# An antibody Fv on the turn and helix of a bacterial nucleoid-associated protein

The binder covers a patch of the bacterial nucleoid-associated protein IPV69_06990 where a glycine-rich turn between two strands meets a long helix and a charged loop. Small and hydrophobic side chains fill the middle, and charged ones line the rim. All structures here are predictions, and every effect on binding is judged from those models, not measured.

Target sequence: MPAMLAKARELQEKMKTMQEELVRRTVTAEAGGGMVEATCNGKMELVKLRIDKSKVDPNDTELIEDLTVAAVHAAQVKAANMAKAEMERIAGSLGLPPGVLPGM

Starting Fv: VH: QVQLQQSGPGLVKPSQTLSLTCGISGDSKSIRRSFWNWLRQSPSRGLEWLGRTPFPTGKGNDYAVSMKSRITINPDTSRNQFSLQLNSVTPEDTAVYYCAREAFAISPYFHDIIDVWGRGTLVTVSS VL: QSVLTQPPSASGTPGQRVTISCSGSSSIIEDNAVNWYQQVPGKPPKLLIYYNNKRPSGVSDRFSGSKSGTSASLAISGLQSEDEADYYCEASDLRLKRLVFGGGTKLTVL

Predicted structure:
């Protein structure tokens, strides 16, 4: 009982720290061989978008829009995977089975 | 559905320019969502990437470092094709040359891939 | 000497499982997706595996890919005579704006 309560507190503190760190960590993904680059933080929030003016036809707005959606989606997938890996690392350090943490 | 048709001479003399053309058939959206690549293959060097161009702009081409001084890849939007020019060839440039389509990833689960290849053109550089 | 290193040859008998390795730097293998191409003699290369472990439509589930650290691997289970071909790994080096191919592995089916 006391050992389980101590582990629960440790999990709570580790999760809080992880969530604070995820906001500061970023991942970057590209679409169209680098024509569009998107950067998200660990909370899947878009923080930067870059369009390569040397490759892109500025009049092809449909392509730019499609590549932007693809790059942002790819960055969000990377961010989700990063958060999942951090949750699994915390669970492993405490001896918990995978998938026990909130958000699975 | 993208298809590629290669054309060009099979014999080039040393110091001259190798010129190849690759015709593209497919819908306009698929063509604009691709890089258009040239590669070559020889027994001594295997499969070697030469460069790529976005279509239709032809701006921001990427070339292999070893080729940058001699290579040009150009789209021709009026004919839906793209070309390879390789200057100052030597017998070491003898290879089967391929054009290839590199499809852009439009899904977060994909990366850019070469999914369509031309049949190849053997180019021999000899006097 | 290639940025991606493959064994020059591999062999197996029908029904066996064969693996072909592809190794490189972390900036190439670990940081980027790895693709695999099959080339039957006399034909152009064909996409076999993309994004480390995904199969395009029409490719048998006997082919599988994996990646760990600085090494990628292509596995062929239930080896068949038509699997005799050259196999190339490839990575898109987004930082340097290039495609990088391995030297190729000639697979012989004994």
């Amino acid at each position: 009982m006391p050992a389980m309560l101590a582990k629960a507190r440790e999990l709570q503190e580790k999760m809080k720290t992880m969530q604070e760190e995820l906001v500061r960590r970023t991942v970057t993904a590209e679409a169209g061989g680098g024509m569009v680059e998107a950067t998200c933080n660990g909370k899947m929030e878009l923080v930067k978008l870059r369009i390569d003016k040397s490759k892109v036809d500025p009049n092809d707005t449909e392509l730019i829009e499609d590549l932007t959606v693809a790059a942002v989606h790819a960055a969000q997938v990377k961010a989700a995977n990063m958060a999942k890996a951090e949750m699994e690392r915390i669970a492993g350090s405490l001896g918990l089975p995978p998938g026990v943490l909130p958000g699975m | 559905q993208v298809q590629l048709q290669q054309s060009g001479p099979g014999l080039v003399k040393p110091s001259q320019t190798l010129s190849l053309t690759c015709g593209i058939s497919g819908d306009s959206k698929s063509i604009r969502r691709s890089f258009w690549n040239w590669l070559r293959q020889s027994p001594s060097r295997g499969l070697e990437w030469l460069g790529r161009t976005p279509f239709p702009t032809g701006k921001g081409n990427d070339y292999a470092v070893s080729m940058k001084s001699r290579i040009t890849i150009n789209p021709d939007t009026s004919r839906n094709q793209f070309s390879l020019q390789l200057n100052s060839v030597t017998p070491e440039d003898t290879a089967v040359y391929y054009c290839a389509r590199e499809a852009f990833a439009i899904s977060p689960y994909f990366h850019d891939i070469i999914d369509v290849w031309g049949r190849g053109t053997l180019v021999t550089v000899s006097s | 000497q290639s940025v991606l290193t493959q064994p020059p040859s591999a062999s197996g008998t029908p029904g066996q499982r064969v693996t072909i390795s592809c190794s490189g730097s972390s900036s190439i293998i670990e940081d980027n997706a790895v693709n695999w191409y099959q080339q039957v003699p006399g034909k152009p290369p064909k996409l076999l595996i993309y994004y480390n472990n995904k199969r395009p439509s029409g490719v048998s589930d006997r082919f599988s890919g994996s990646k760990s650290g600085t090494s990628a691997s292509l596995a062929i289970s239930g080896l068949q005579s038509e699997d005799e071909a050259d196999y190339y790994c490839e990575a898109s080096d987004l930082r340097l704006k290039r495609l990088v191919f391995g030297g190729g592995t000639k697979l012989t089916v004994l």

Numbering runs sequentially along each chain, not by an antibody scheme. Binder residues are marked HC (heavy chain) or LC (light chain), and unmarked residues belong to the target. Each trial makes swaps in the template, the best design so far.

At the start, HC Lys29, HC Arg32 and HC Arg33 form salt bridges with Glu62, Asp60 and Asp66, respectively. HC Phe104, in CDR-H3, lies against Gly32, Met35 and Leu67, while CDR-H2 runs alongside Ser54 and Lys55.

## The glycine turn and the charged rim

The first trial combines HC F35W with HC G60P, and predicted affinity falls. In the template, HC Phe35 rests on Gly32 and Gly33, and the backbone of HC Gly60 hydrogen-bonds to Ser54 and Lys55. The variant has no reliable placement. Tryptophan may crowd the turn, and proline has no amide hydrogen to donate, but neither can be blamed alone.

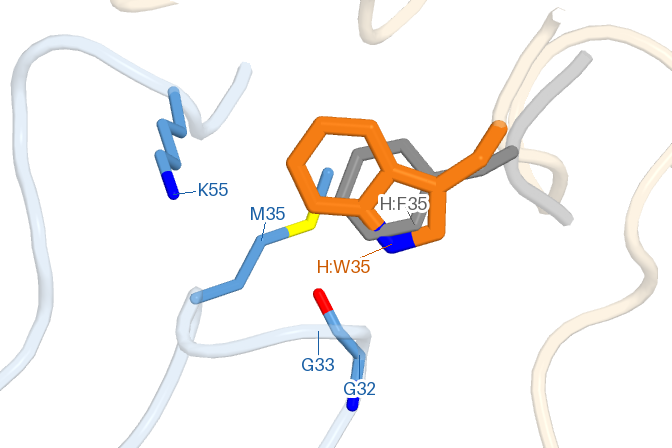
HC F35W near Gly32, Gly33 and Met35, with the old side chain in gray, the new one in orange and target residues in blue. Throughout, dashed lines are the polar contacts of just the one model drawn; a bond that most other predictions lack is treated as absent in the text.

The pairing of HC K29T and LC K97R is computed to be unfavorable. Threonine cannot reproduce the salt bridge from HC Lys29 to Glu62, whereas LC Lys97 only grazes Glu30 and the turn. With no trustworthy model of this variant, the lost charge remains just one possible cause.

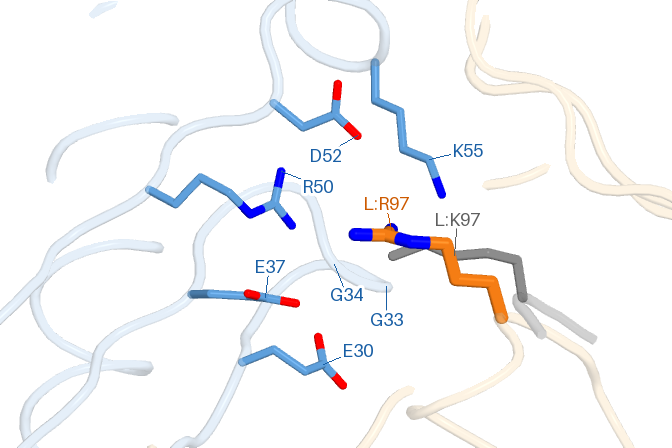
LC K97R near Glu30, Gly33, Gly34 and Glu37.

With HC T57R and HC D112S, computed binding holds level. HC Thr57 lies against Asp57; the longer arginine instead reaches Leu63 and forms a salt bridge with Asp60. Meanwhile, HC Ser112 loses the aspartate's hydrogen bond to the Gly33 backbone, and HC Lys29 parts from Glu62. Gains and losses may cancel, and the template stays.

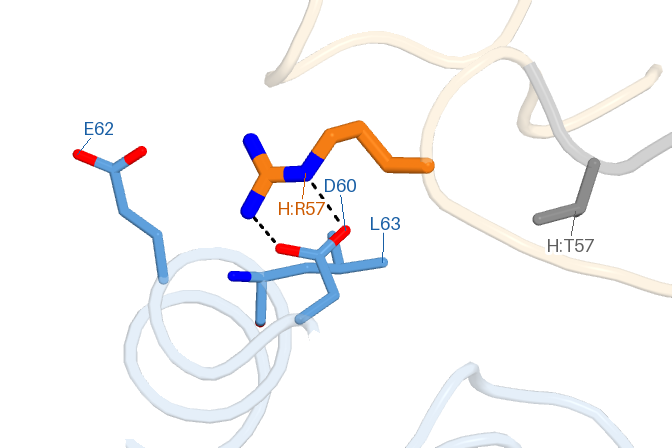
HC T57R near Asp60, Glu62 and Leu63, with the old binder laid onto the new pose.

HC T57S and HC P108G also leave predicted affinity about where it was. Both trim side chains that touch the target, HC Thr57 at Asp57 and HC Pro108 at His73 and Ala74. The variant's position is uncertain, so this tie says little about either contact, and the swaps are dropped.

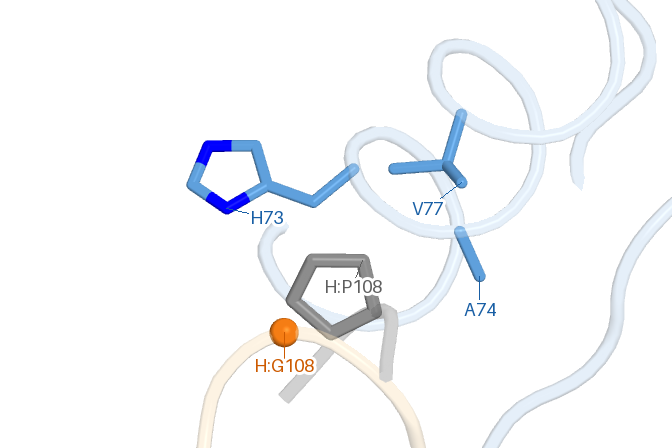
HC P108G near His73, Ala74 and Val77, with the variant laid onto the earlier pose.

## CDR-H3 and its neighbors on the helix face

The next trial makes HC F35L, HC K59R and HC F110W, and computed binding goes up. HC Phe110 has no stable contact, but the larger tryptophan reaches Ala31 and Ala74, whose small side chains leave room for a ring. HC Leu35 touches the turn more lightly than phenylalanine, and HC Arg59, like the lysine before it, skims Ser54 and Lys55. The new packing may help, though no swap is tested alone. All three enter the template.

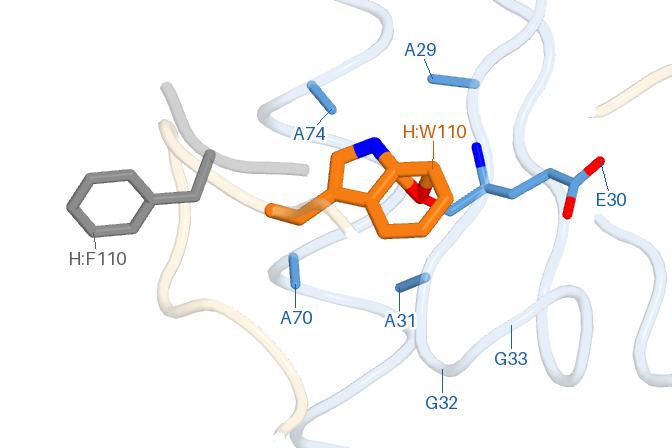
HC F110W near Ala31, Ala70 and Ala74.

HC R59Q with HC S107Y is computed to be neutral. Glutamine brushes Ser54 and Lys55 much as arginine does. The tyrosine gives up the hydrogen bond from HC Ser107 to His73, while HC Ile106 gains contact with Leu67 and HC Trp110 with Val69, perhaps in compensation. Neither swap is kept.

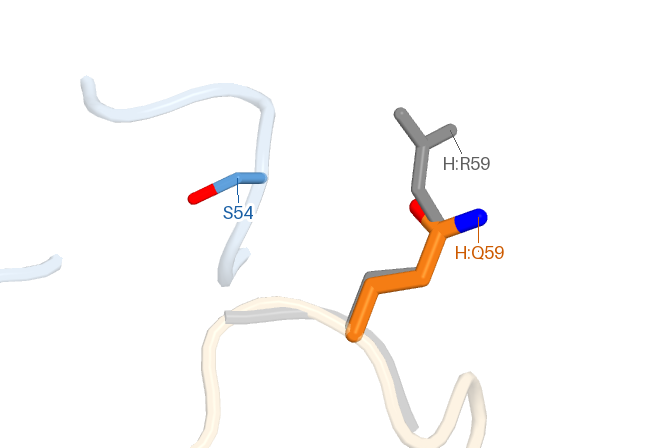
HC R59Q beside Ser54.

Predicted affinity is similarly unmoved by HC L35I and LC L94S. The isoleucine settles against Gly32, the serine loses the leucine's contact with Glu30, and HC Pro108 and HC Tyr109 pick up Val77. Packing shifts without a net benefit, so the template stands.

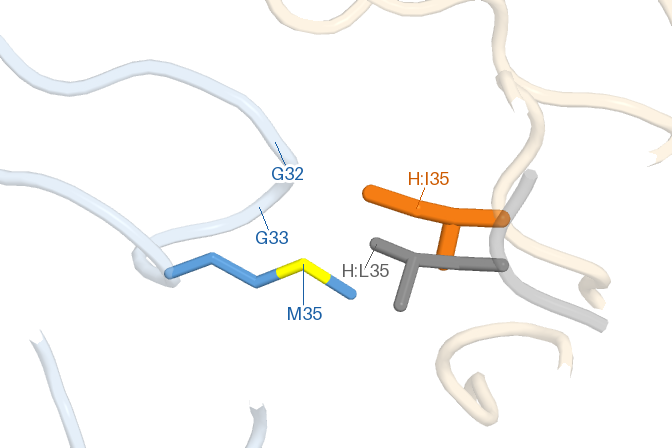
HC L35I near Gly32, Gly33 and Met35.

The trio HC W110G, LC D31G and LC K97T leaves computed binding essentially unchanged. It removes the tryptophan's packing on Ala31 and Ala74, a faint contact from LC Asp31 to Lys78, and the salt bridge that LC Lys97 makes with Glu37 in this template. HC Arg59 gains contact with Lys55, which hardly explains such tolerance. The tryptophan thus appears dispensable, although the variant is not adopted.

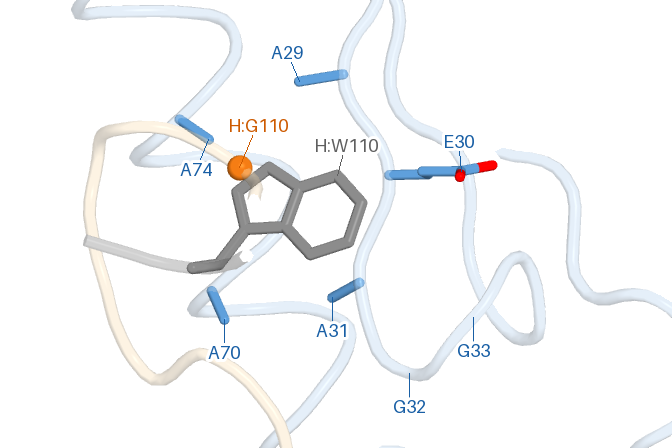
HC W110G near Ala31, Ala70 and Ala74.

## Charges around the central patch

HC R52T together with LC L94N makes no clear difference to predicted affinity. Threonine removes the positive charge that HC Arg52 holds close to Lys55, which should ease repulsion. However, asparagine meets Glu30 more weakly than leucine does, and HC Thr57 leaves Asp57. Despite new packing on Gly32, Lys55 and Val77, the template remains.

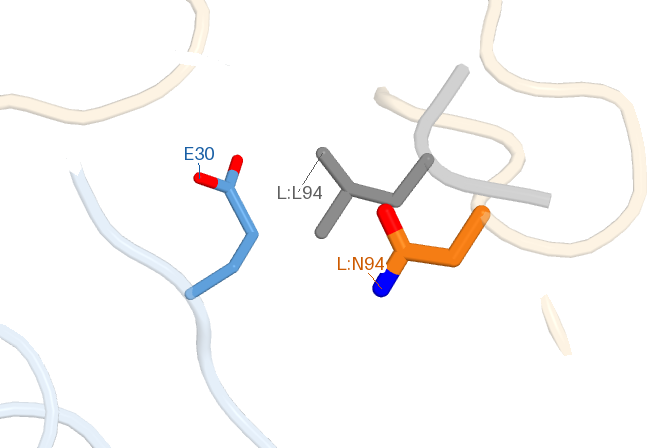
LC L94N beside Glu30.

When HC R33E is combined with HC G60R, computed binding goes down sharply. The first swap puts a negative charge where HC Arg33 pairs with Asp66. The second adds a long side chain where HC Gly60 lies backbone to backbone with Ser54, next to the positive Lys55. Repulsion or crowding is plausible, but no dependable pose emerges to show either.

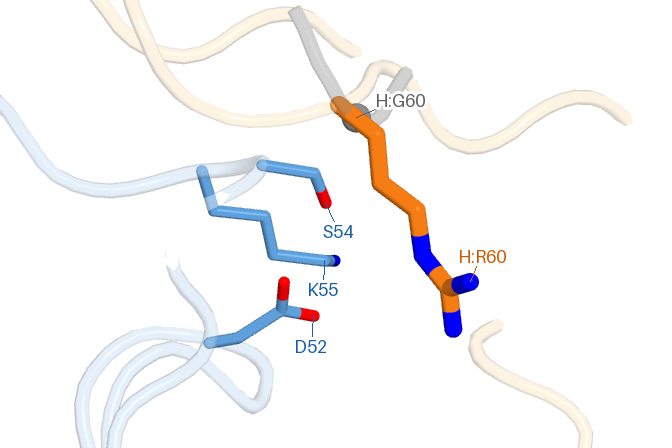
HC G60R near Asp52, Ser54 and Lys55, with the variant laid onto the earlier pose.

HC R33Q, HC P108L and HC W110D are together computed to be neutral. Glutamine loses the Asp66 salt bridge and only brushes Leu63 and Asp66. Leucine takes over the proline's packing on His73, and aspartate gives up the tryptophan's contacts. These swaps are not kept, but they suggest that the salt bridge can be spared, and that the previous loss involves more than its removal.

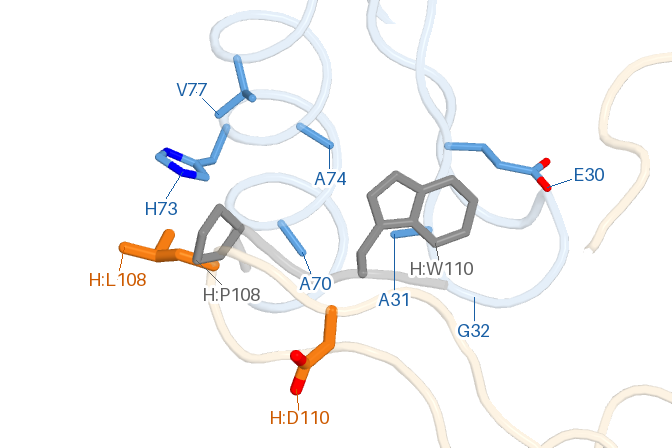
HC W110D and HC P108L near Ala31, Ala70, His73 and Ala74.

With HC F104I and LC L94R, predicted affinity rises. Isoleucine keeps the phenylalanine's contacts with Gly32, Met35 and Leu67, giving up Leu63. Its neighbor HC Ala105 now meets Asp66 and Leu67, and HC Tyr109 meets His73, as if the smaller side chain lets CDR-H3 sit closer. LC Arg94 extends the leucine's contact with Glu30 to Thr28, although it nears the like charge of Lys78. CDR-H2 loses its contact with Asp57 and a backbone bond to Ser54. The credit cannot be divided, and both swaps join the template.

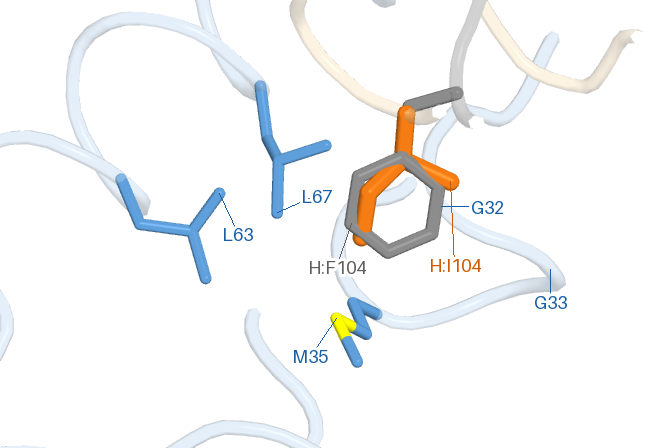
HC F104I near Gly32, Met35, Leu63 and Leu67.

## The helix face and the adjoining loop

Introducing HC P108D and HC H111E is computed to be unfavorable. HC Pro108 rests on His73 and HC His111 on Ala70, and neither acidic replacement holds a contact. HC Tyr109 also leaves His73, though HC Trp110 moves onto it. Carboxylates are costly to strip of water and probably suit this largely nonpolar stretch poorly.

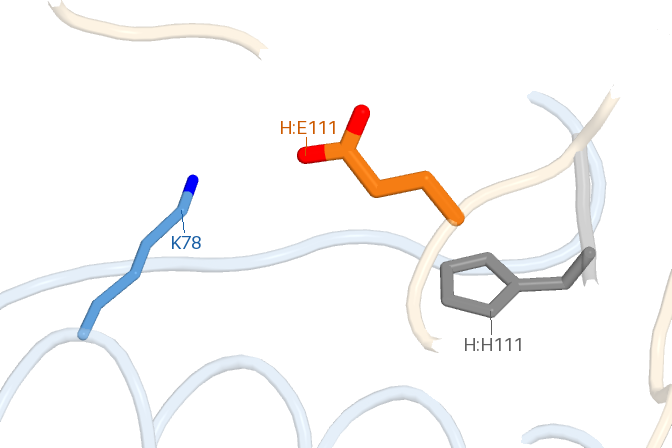
HC H111E and Lys78, with the old binder laid onto the new pose.

Computed binding also goes down with HC R59W and HC H111K. The tryptophan only grazes Ser54. The lysine trades the histidine's contact with Ala70 for a salt bridge and a hydrogen bond to Glu30, but HC Asp112 ends up near that same acid. HC Ala105 and HC Tyr109 lose their helix contacts, so the new ion pair may come at the expense of the loop's overall fit. The template is retained.

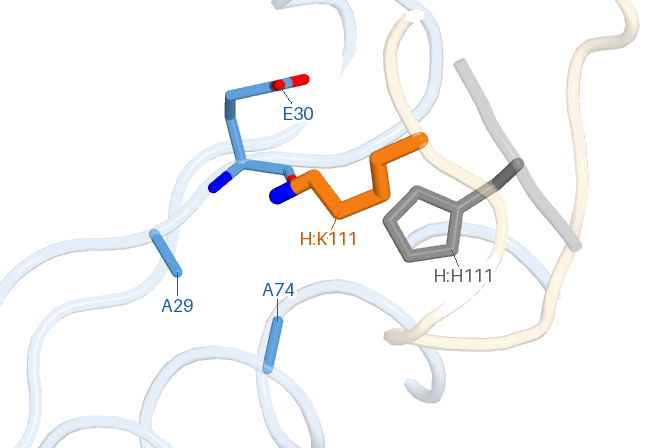
HC H111K near Ala29, Glu30 and Ala74, with the old binder laid onto the new pose.

The combination of HC P56I and HC W110Y is computed to be favorable. HC Pro56 has no lasting contact, whereas isoleucine makes a hydrophobic one with Val56. HC Arg59 now hydrogen-bonds to the backbone of Lys53, Ser54 and Val56, while HC Pro54 loosens from Met35. At HC 110, neither this template's tryptophan nor the tyrosine touches the target consistently. The contacts point toward a better-seated CDR-H2, without isolating the cause, and both swaps are carried forward.

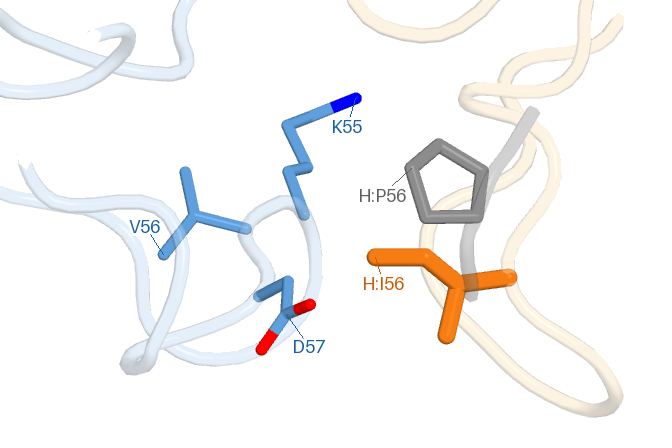
HC P56I near Lys55, Val56 and Asp57.

Predicted affinity falls with HC P54T, HC P108A and LC R94T. In this template, LC Arg94 lies on Thr28 and Glu30 and forms a salt bridge with Glu37; threonine keeps only Glu30. Alanine weakens the packing of HC Pro108 on Val69 and His73, while HC 54 stays marginal. HC Arg59 also loses its bonds to Lys53 and Ser54, and HC Arg32 switches from Asp60 to Asp57. The cost may be spread over several sites, and the swaps are discarded.

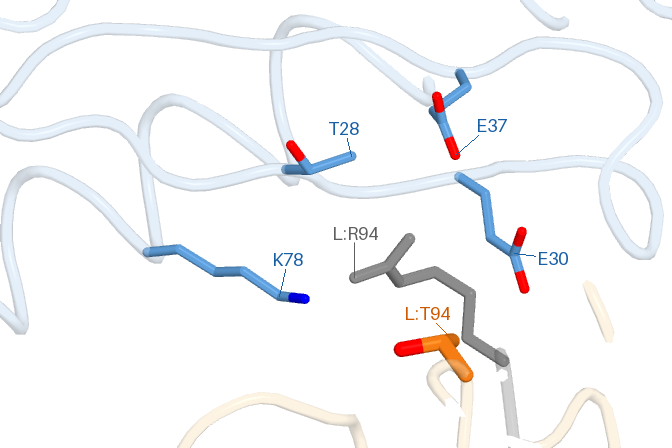
LC R94T near Thr28, Glu30, Glu37 and Lys78.

With HC R33K and HC I104L, computed binding goes down steeply. In the template, HC Arg33 bridges both Glu62 and Asp66, and HC Ile104 fits against Gly32, Met35 and Leu67. Lysine keeps the charge and leucine the hydrophobicity, yet the variant finds no convincing pose. Shape may matter, but earlier templates accept glutamine at HC 33 and phenylalanine at HC 104, so the cause remains unresolved.

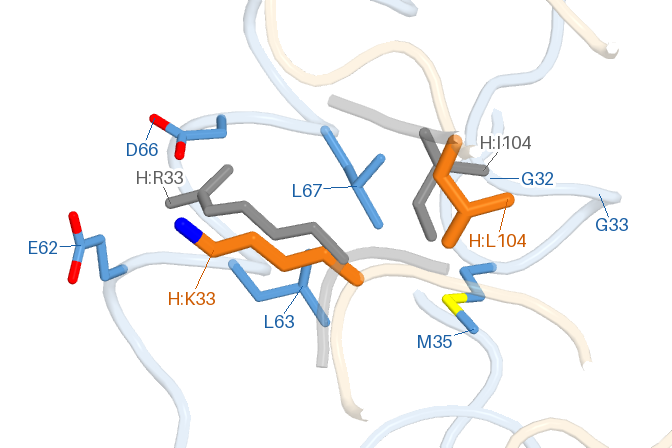
HC I104L and HC R33K near Met35, Glu62, Asp66 and Leu67.

## The interface as a whole

The best design carries HC F35L, HC P56I, HC K59R, HC F104I, HC F110Y and LC L94R. Its predicted affinity is far above that of the starting Fv, and its modelled interface is moderately confident.

Final Fv: VH: QVQLQQSGPGLVKPSQTLSLTCGISGDSKSIRRSLWNWLRQSPSRGLEWLGRTPFITGRGNDYAVSMKSRITINPDTSRNQFSLQLNSVTPEDTAVYYCAREAIAISPYYHDIIDVWGRGTLVTVSS VL: QSVLTQPPSASGTPGQRVTISCSGSSSIIEDNAVNWYQQVPGKPPKLLIYYNNKRPSGVSDRFSGSKSGTSASLAISGLQSEDEADYYCEASDRRLKRLVFGGGTKLTVL

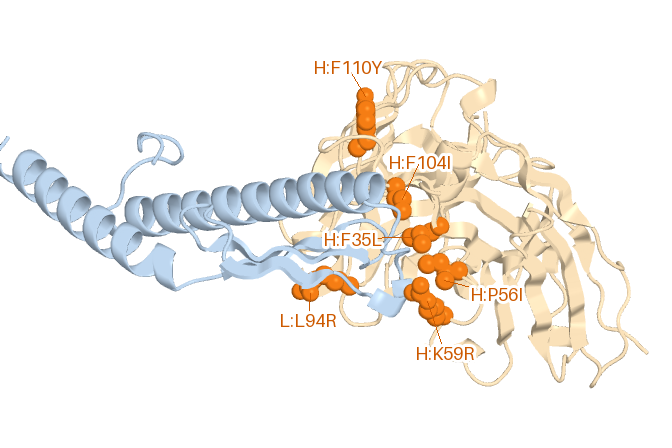
The final complex, with the target in pale blue, the binder in pale orange and side chains that differ from the start as orange spheres.

The predictions favor a hydrophobic center, with isoleucine at HC 104 against Gly32, Met35 and Leu67. HC Ala105, HC Pro108 and HC Tyr109 continue that packing along the helix, and HC Asp112 hydrogen-bonds to the turn. Along the target's loop, they favor isoleucine at HC 56, arginine at HC 59 to reach the backbone, and glycine at HC 60, with HC Asp62 pairing with Lys55. Positive side chains suit the acidic rim: HC Lys29, HC Arg32 and HC Arg33 face Asp60, Glu62 and Asp66, while LC Arg94 reaches Glu37. HC 110 accepts widely different residues.

The changes to avoid, each seen only alongside other swaps, are replacing HC Gly60, putting tryptophan at HC 35 or an acid at HC 33, and adding charge at HC 108 or HC 111. Even the conservative pair of lysine at HC 33 and leucine at HC 104 is strongly disfavored. On this surface, the predictions favor new contacts that leave the packing of CDR-H3 against the helix intact.